Mutational analysis of a minibinder against an HPt domain-containing protein

The target was a histidine-containing phosphotransfer (HPt) domain protein from an unclassified Reichenbachiella, possibly represented here by a single domain.

Target sequence: MMNLNYFNTLFPNQPEIIETVIDLTISEFPQFKRDVKRCVKKVDKVGLKKLAHKWQYTAKILGINEVWNNLDAFRECEKLGERRIKQLTTSVITQLEVVVDKLHELRVSA

The site was a largely helical surface combining hydrophobic target residues (Tyr6, Leu10, Phe11, Ile17, Val21, Leu24, Tyr57, Ile61) with polar and charged ones (Gln14, Glu16, Thr20, Glu28, His53, Lys54, Lys60). The starting design, a 75-residue minibinder, met it with β-strands and their adjoining loops.

Starting sequence: MSEIIVVAVDEREGTIFILGETPDNRERVRALRELFEREGVRTSEEVARAVREKMPDVQVYEGPDGFLAFRFPRR

The two are predicted to dock like this:
């Protein structure tokens, strides 16, 4: 569940900054899906960790703790089997699809 | 579209993440990356200082936890 309390501590009274993060998340998500899937197919664990690390910051600013926690699991991906990496990837993508749909709703309502 | 770029600095690794690149902001993102590389910045304080000194028309918002936002002047 998205929670903007953390954002208010980062950039108080700056609604344009959160609006920017929302728009950029929507815009970047299709490329994230392609990149994550490519890294899983190639067993590119370094690439997975880097993608996850970047997107943890997005998840943090939007207050999406479940997504943040699943992305954090990629920090240990060298210890995970290929099947578990694929399962984790599916979970992250599915969760972010829900988040992105909600972000679209927020942009329309605003 | 907003003319804001958001950045996160992981000070433990000295890694700078730009939290979104679009066709509309690509030139500004490139300019920021080139500045960060040229100045060798690795902390949020160094990043903020470099932008303030080298891009004086950009507003810099410093957040906690390594977050920064840069507001570019409208064209």
């Amino acid at each position: 569940m998205m929670n903007l309390n953390y954002f208010n501590t980062l950039f108080p009274n700056q609604p344009e900054i959160i609006e920017t993060v929302i728009d950029l998340t929507i815009s970047e998500f299709p490329q994230f899906k392609r990149d994550v899937k490519r890294c899983v197919k190639k067993v590119d664990k370094v690439g997975l960790k880097k993608l996850a690390h970047k997107w943890q910051y997005t998840a943090k600013i939007l207050g999406i703790n479940e997504v943040w926690n699943n992305l954090d699991a990629f920090r240990e991906c060298e210890k995970l089997g290929e099947r578990r990496i694929k399962q984790l990837t599916t979970s992250v993508i599915t969760q972010l699809e829900v988040v992105v749909d909600k972000l679209h709703e927020l942009r329309v309502s605003a | 579209m907003s003319e804001i770029i958001v950045v996160a600095v992981d000070e433990r690794e000295g890694t700078i993440f730009i939290l979104g690149e679009t066709p509309d902001n690509r030139e500004r993102v490139r300019a920021l990356r080139e500045l960060f590389e040229r100045e060798g910045v690795r902390t949020s304080e160094e990043v903020a200082r470099a932008v303030r000194e080298k891009m004086p028309d950009v507003q810099v918002y410093e957040g906690p936890d390594g977050f920064l936002a840069f507001r570019f002047p409208r064209r």

No experiments were involved; all structures and binding effects were computational predictions. Every mutation was in the binder, and each variant was built on and compared with the reference, the best design up to that point.

Variant 1. With Y61F, the binder's predicted hold on the target was essentially unchanged. On the third strand, phenylalanine lay against target Phe11, Gln14 and Ile17 just as tyrosine had. The ring, rather than its hydroxyl, therefore appeared to supply the contact. The starting design remained the reference.

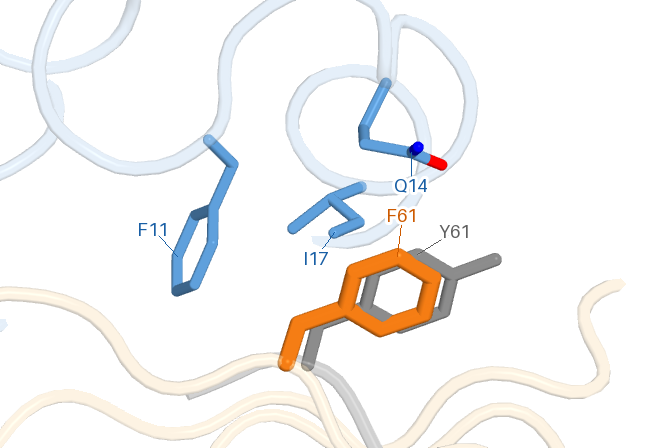
Y61F beside target Phe11, Gln14 and Ile17, with the old side chain in gray, the new one in orange and target residues in blue. Each close-up shows one of several predicted models, with close polar atoms joined by dashes; the discussion ignores those that don't recur across predictions.

Variant 2. Given E13I, the model expected binding that was about the same. Both glutamate and isoleucine only grazed target His53 from this loop, probably too peripheral a position for the change in chemistry to matter. Binder Asp10 gained a hydrogen bond to target Tyr57 without evident benefit, and the mutation was not kept.

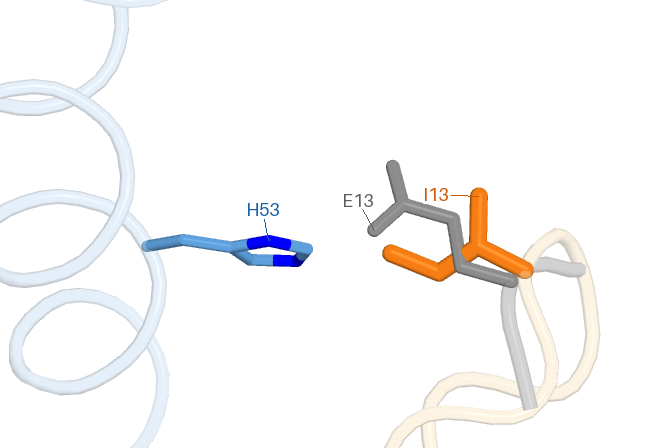
E13I near target His53.

Variant 3. M1F + I4T + F67E yielded a binder predicted to grip the target less firmly. On the fourth strand, Phe67 had nestled among target Tyr6, Leu10, Phe11, Tyr57 and Ile61. Glutamate hydrogen-bonded to target Tyr6 and paired with Lys60 but gave up Phe11 and Tyr57. On the first strand, threonine lost isoleucine's packing against target Glu16, Ile17 and Thr20, while position 1 made no steady contact either way. The new polar bonds apparently could not repay the lost hydrophobic packing.

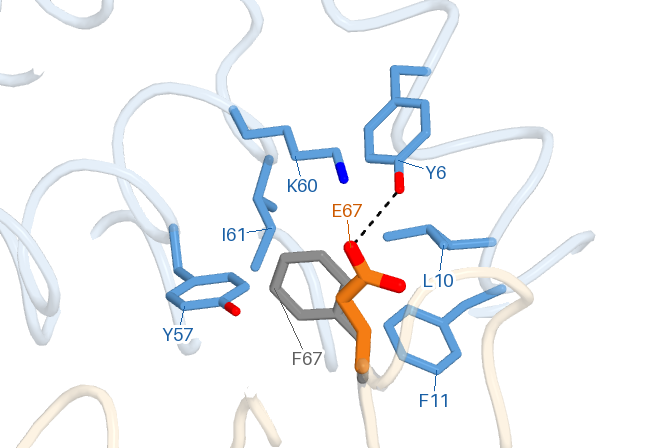
F67E among target Tyr6, Leu10, Phe11, Tyr57, Lys60 and Ile61.

Variant 4. Computationally, the binder carrying G63V bound unfavorably compared with the reference. Valine pressed against target Leu10 and Phe11, which glycine had only brushed from the third strand. Binder Asp65 settled against target Tyr6 but lost its salt bridge to Lys60. Despite the added packing, a branched side chain may have been too bulky here.

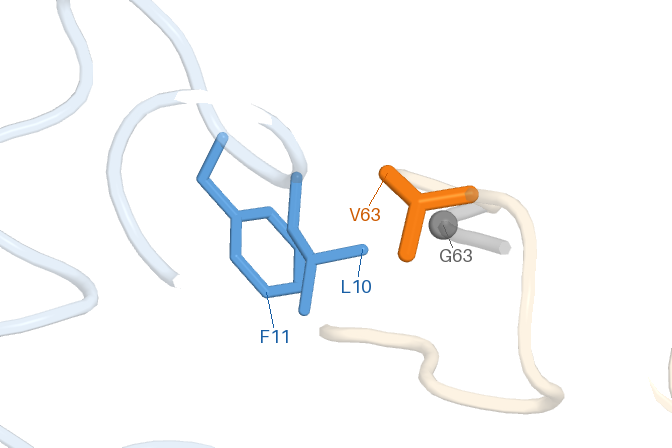
G63V next to target Leu10 and Phe11.

Variant 5. Relative to the reference, M1F + A8N + F67Q made a much poorer predicted binder. Glutamine retained only target Leu10 from the hydrophobic cluster around binder Phe67. Asparagine at first-strand position 8 still met target Tyr57, and the new N-terminal phenylalanine scarcely reached the target. Binder Glu21 also lost its backbone hydrogen bond to target Glu28. Removal of the ring at 67 was a likely, though not isolated, cause.

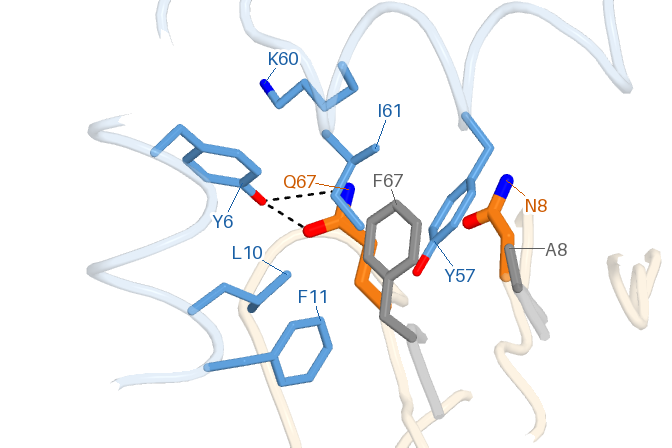
F67Q and A8N with target Tyr6, Leu10, Phe11, Tyr57, Lys60 and Ile61.

Variant 6. On this prediction, L19S made binding weaker. Leucine, in the loop after the second strand, had rested on target Tyr57, whereas serine merely skimmed target Leu24 and Glu28. As the only mutation, it suggested that the tyrosine ring needed a hydrophobic partner that a short, polar side chain could not provide.

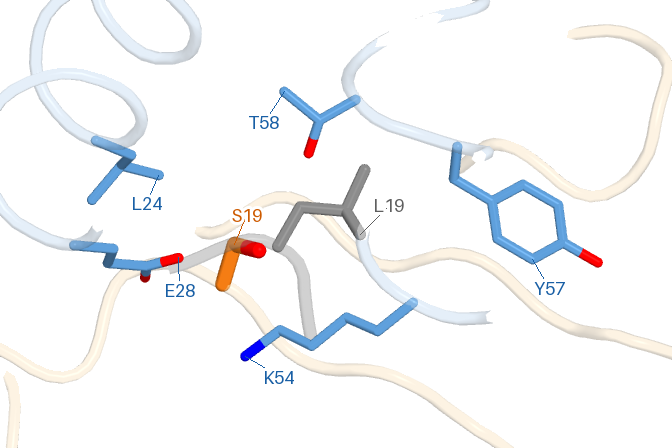
L19S near target Leu24, Glu28 and Tyr57.

Variant 7. With I4T + G20Y + D65V, the modelled hold on the target loosened sharply. Replacing a loop glycine that made little contact, tyrosine spread over target Val21, Leu24, Thr25 and Glu28 and hydrogen-bonded to Thr25. However, the neighboring binder Leu19 left target Tyr57, and binder Glu21 lost its backbone bond, suggesting a disturbed loop. Threonine again gave up the packing at position 4, and valine at loop position 65 forfeited aspartate's bonds to target Tyr6 and Lys60.

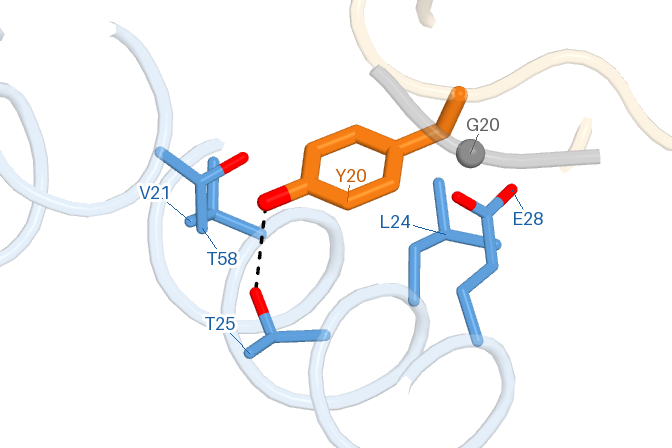
G20Y with target Val21, Leu24, Thr25, Glu28 and Thr58.

Variant 8. Given T22P, the model expected improved binding. Threonine had made only glancing contact with target Leu24 and Ser27, whereas proline sat against Leu24. Its nonpolar ring plausibly suited the leucine, and its restricted backbone may also have steadied the loop. This variant became the reference.

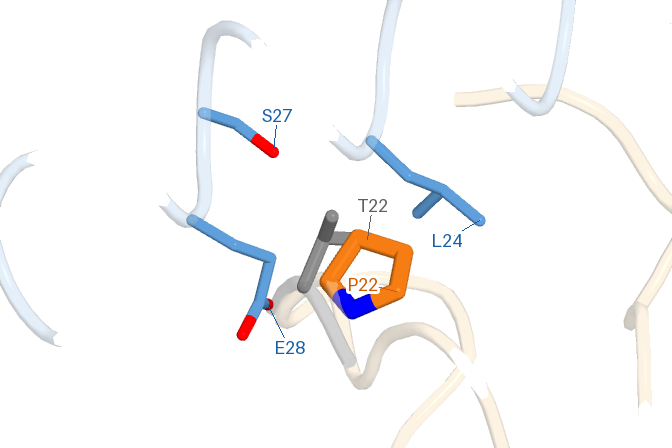
T22P beside target Leu24, Ser27 and Glu28.

Variant 9. F17D + Y61F + G63A yielded a binder expected to grip the target more firmly. On the second strand, aspartate replaced phenylalanine's packing on target His53 with a hydrogen bond while staying against Lys54 and Tyr57; an acid plausibly suited this basic patch. Alanine at 63 packed against target Leu10 and Phe11 with less bulk than valine. Y61F preserved its contacts and had been neutral alone, so the gain probably came from F17D, G63A or both. All three were carried forward.

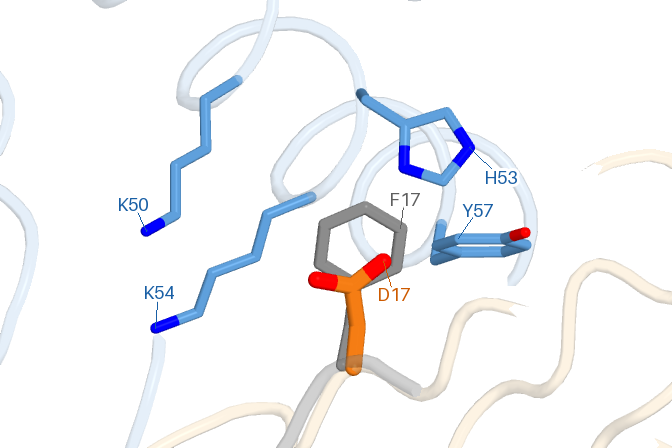
F17D with target Lys50, His53, Lys54 and Tyr57.

Variant 10. Computationally, the binder carrying D10V + T15N + L19Y bound far less favorably than the reference. Valine removed the first-strand aspartate's hydrogen bond to target His53, and asparagine lost a marginal contact with that histidine. Tyrosine at 19 abandoned target Tyr57 for Val21, Leu24, Thr25 and Thr58. The binder shifted and its Ile4 lost its packing, so the new contacts seemed to come at the expense of the original fit.

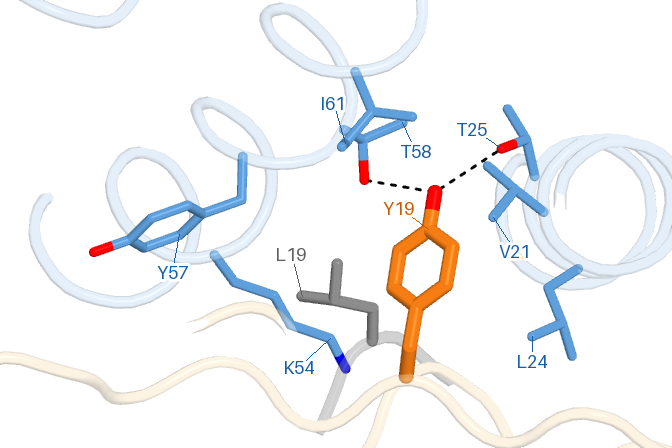
L19Y among target Val21, Leu24, Thr25, Tyr57 and Thr58.

Variant 11. Relative to the reference, L19F + P22K + F61Y made a far poorer binder in the model. Phenylalanine at 19 contacted target Lys54 and Tyr57, but binder Asp17 lost Tyr57 and binder Glu21 lost its backbone bond. Lysine surrendered proline's packing on target Leu24. Tyrosine at 61 kept the same partners, and that exchange had earlier been neutral, so the loop mutations were the likelier causes.

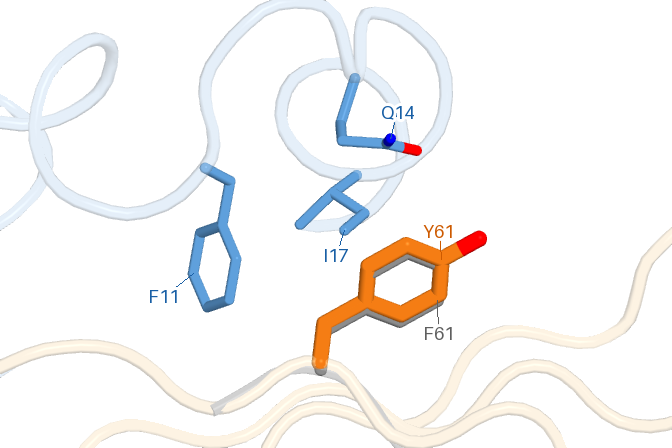
F61Y beside target Phe11, Gln14 and Ile17.

Variant 12. On this prediction, G20Y + P64L + A69F made binding much weaker. Phenylalanine at fourth-strand position 69 extended alanine's contacts with target Phe11 and Ile17 to Val21 and Tyr57. Tyrosine at 20 reached target Leu24, and leucine at 64 met target Tyr6 where proline had met Leu10. The binder moved, and its Asp10 and Asp17 lost their hydrogen bonds to target His53. The added bulk may have pried it out of position.

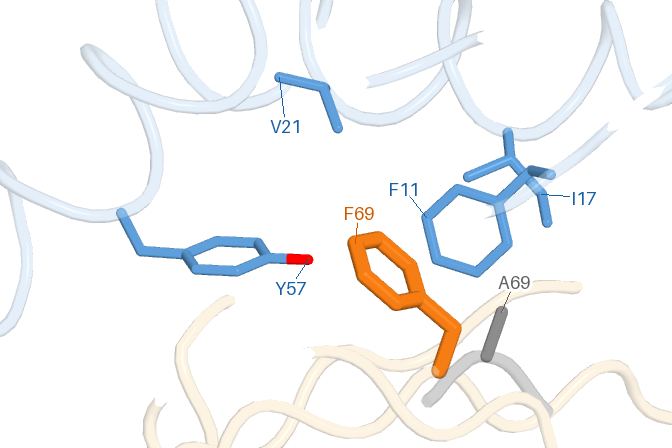
A69F with target Phe11, Ile17, Val21 and Tyr57.

Variant 13. With V6R + P22D + A69G, the predicted hold on the target loosened drastically. The binder could not be placed reliably, so no new contacts could be assigned. Arginine brought a long, charged chain to a first-strand position near target Ile17, Val21 and Ile61. The other mutations removed side chains that had packed on target Leu24, Phe11 and Ile17. Any of these could have contributed.

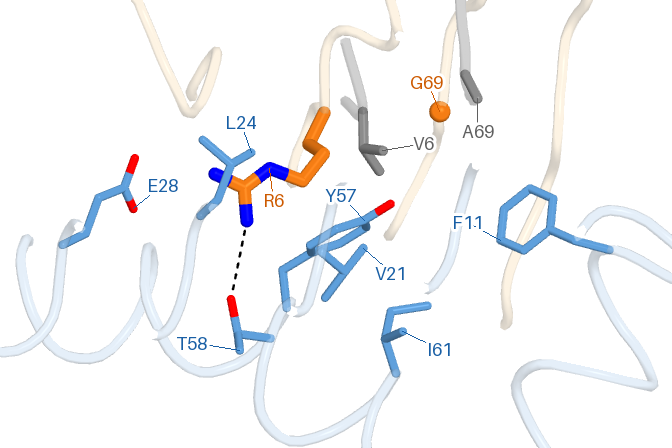
V6R and A69G with target Phe11, Val21, Leu24, Tyr57 and Ile61.

Variant 14. Given E3N + R12E + E27D, the model expected better binding. None of the new side chains, in loops at 3 and 12 and the first helix at 27, touched the target steadily. Binder Arg12 had, however, lain close to target Arg75, and glutamate removed that pairing of like charges. Relief of repulsion was a plausible explanation, although R12E was not tested alone. This variant became the reference.

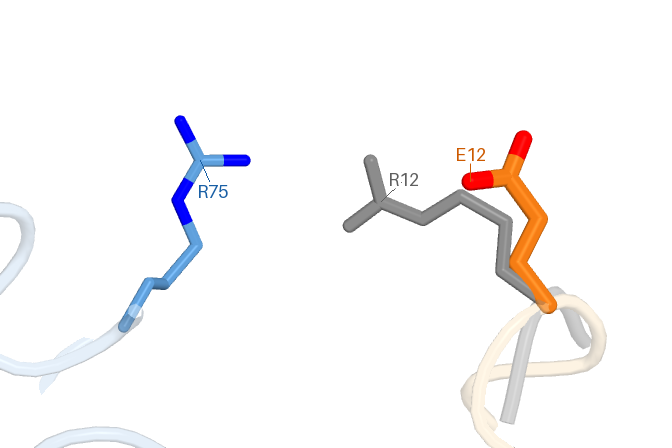
R12E with target Arg75.

Variant 15. I4T + E13D + R71Q yielded a binder computed to grip the target less firmly. Threonine kept only target Thr20 among isoleucine's partners, and aspartate at 13 lost a faint contact with target His53. Glutamine removed the fourth-strand arginine's salt bridge to target Glu16. Binder Arg74 took over that pairing, but apparently could not offset the combined losses.

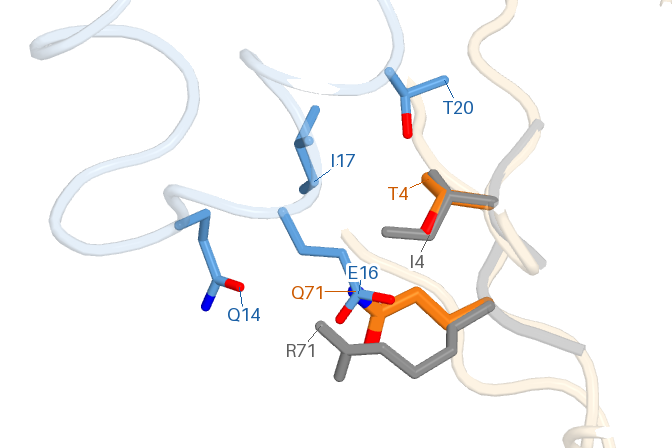
I4T and R71Q with target Gln14, Glu16, Ile17 and Thr20.

Variant 16. Computationally, the binder carrying I4N + D10L + I18W bound less well than the reference. Asparagine at 4 lost contact with the target, and binder Ile5 took over Glu16, Ile17 and Thr20, suggesting that the strand had moved. Leucine could not replace aspartate's hydrogen bond to target His53, and tryptophan, like isoleucine, only skirted target Lys54. Binder Ala8 and Leu19 both left target Tyr57.

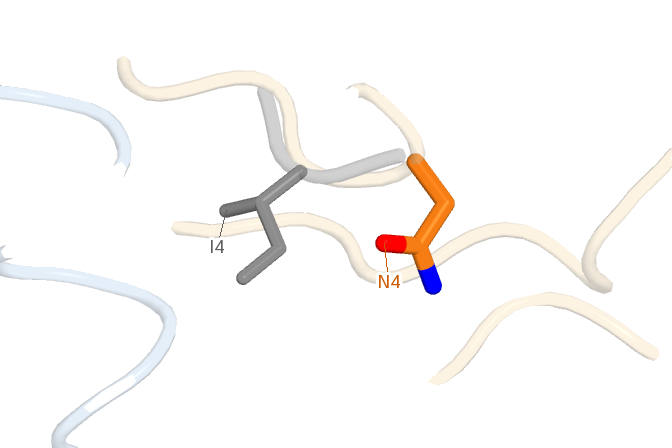
I4N, with the old binder laid onto the new pose and no target residue close enough to be drawn.

Variant 17. Relative to the reference, L19I + G20E + F61L made a poorer predicted binder. Isoleucine preserved the contact with target Tyr57. Glutamate at 20 gained packing and a hydrogen bond to target Thr25, but placed its negative charge beside target Glu28. Leucine at 61 reached target Phe11 without the ring's contacts to Gln14 and Ile17. Repulsion and reduced coverage were both possible causes.

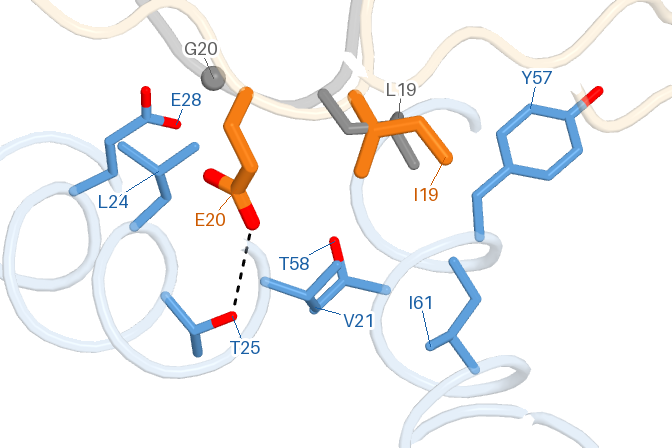
G20E and L19I with target Leu24, Thr25, Glu28 and Tyr57.

Variant 18. On this prediction, A8N + D65E + R74F made binding far weaker. Glutamate at 65 kept the hydrogen bond to target Tyr6 and added a salt bridge to Lys60, while phenylalanine at 74 lost only a slight contact with target Glu16. Asparagine still met target Tyr57, but binder Leu19 left that ring, binder Asp10 lost its bond to target His53, and binder Phe67 lost target Tyr6. Crowding at position 8 was one possible cause, consistent with variant 5.

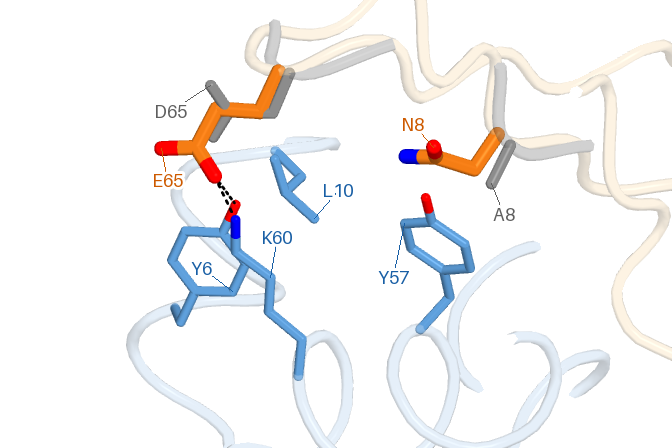
D65E and A8N with target Tyr6, Leu10, Tyr57 and Lys60.

The best design overall was variant 14, carrying E3N + R12E + F17D + T22P + E27D + Y61F + G63A. It had a confidently modelled interface and was predicted to bind far better than the starting design.

Final sequence: MSNIIVVAVDEEEGTIDILGEPPDNRDRVRALRELFEREGVRTSEEVARAVREKMPDVQVFEAPDGFLAFRFPRR

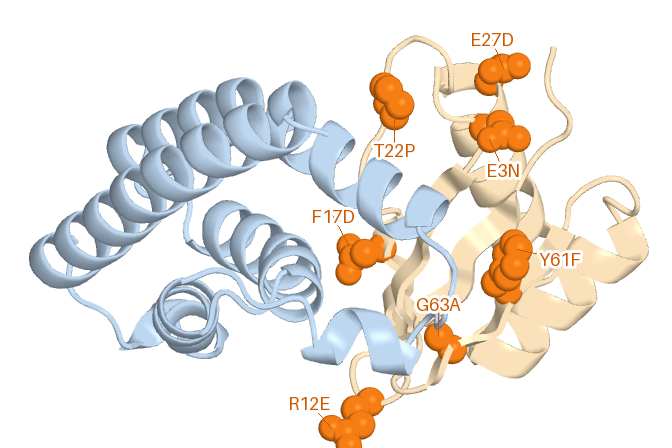
The final complex, with the target in pale blue, the binder in pale orange and side chains that differ from the start as orange spheres.

For this target, the predictions favored a closely fitted hydrophobic core. Binder Phe67 covered the cluster around target Phe11, an aromatic ring at 61 spanned Phe11, Gln14 and Ile17, and binder Ile4 lay along Glu16, Ile17 and Thr20. Leucine at 19 and proline at 22, both tested by single mutations, suited target Tyr57 and Leu24, respectively. Small residues were preferred at binder positions 8, 20, 63 and 69, although only 63 was varied alone.

Around this core, the favored design offered aspartates at 10 and 17 to target His53, an aspartate at 65 to target Tyr6 and an arginine at 71 to target Glu16. The predictions argued against polar residues at binder positions 4 and 67, serine or aromatic rings at 19, and like charges near target Arg75 or Glu28, though most of this evidence came from combined mutations. They also disfavored larger side chains that added local contacts while displacing established ones.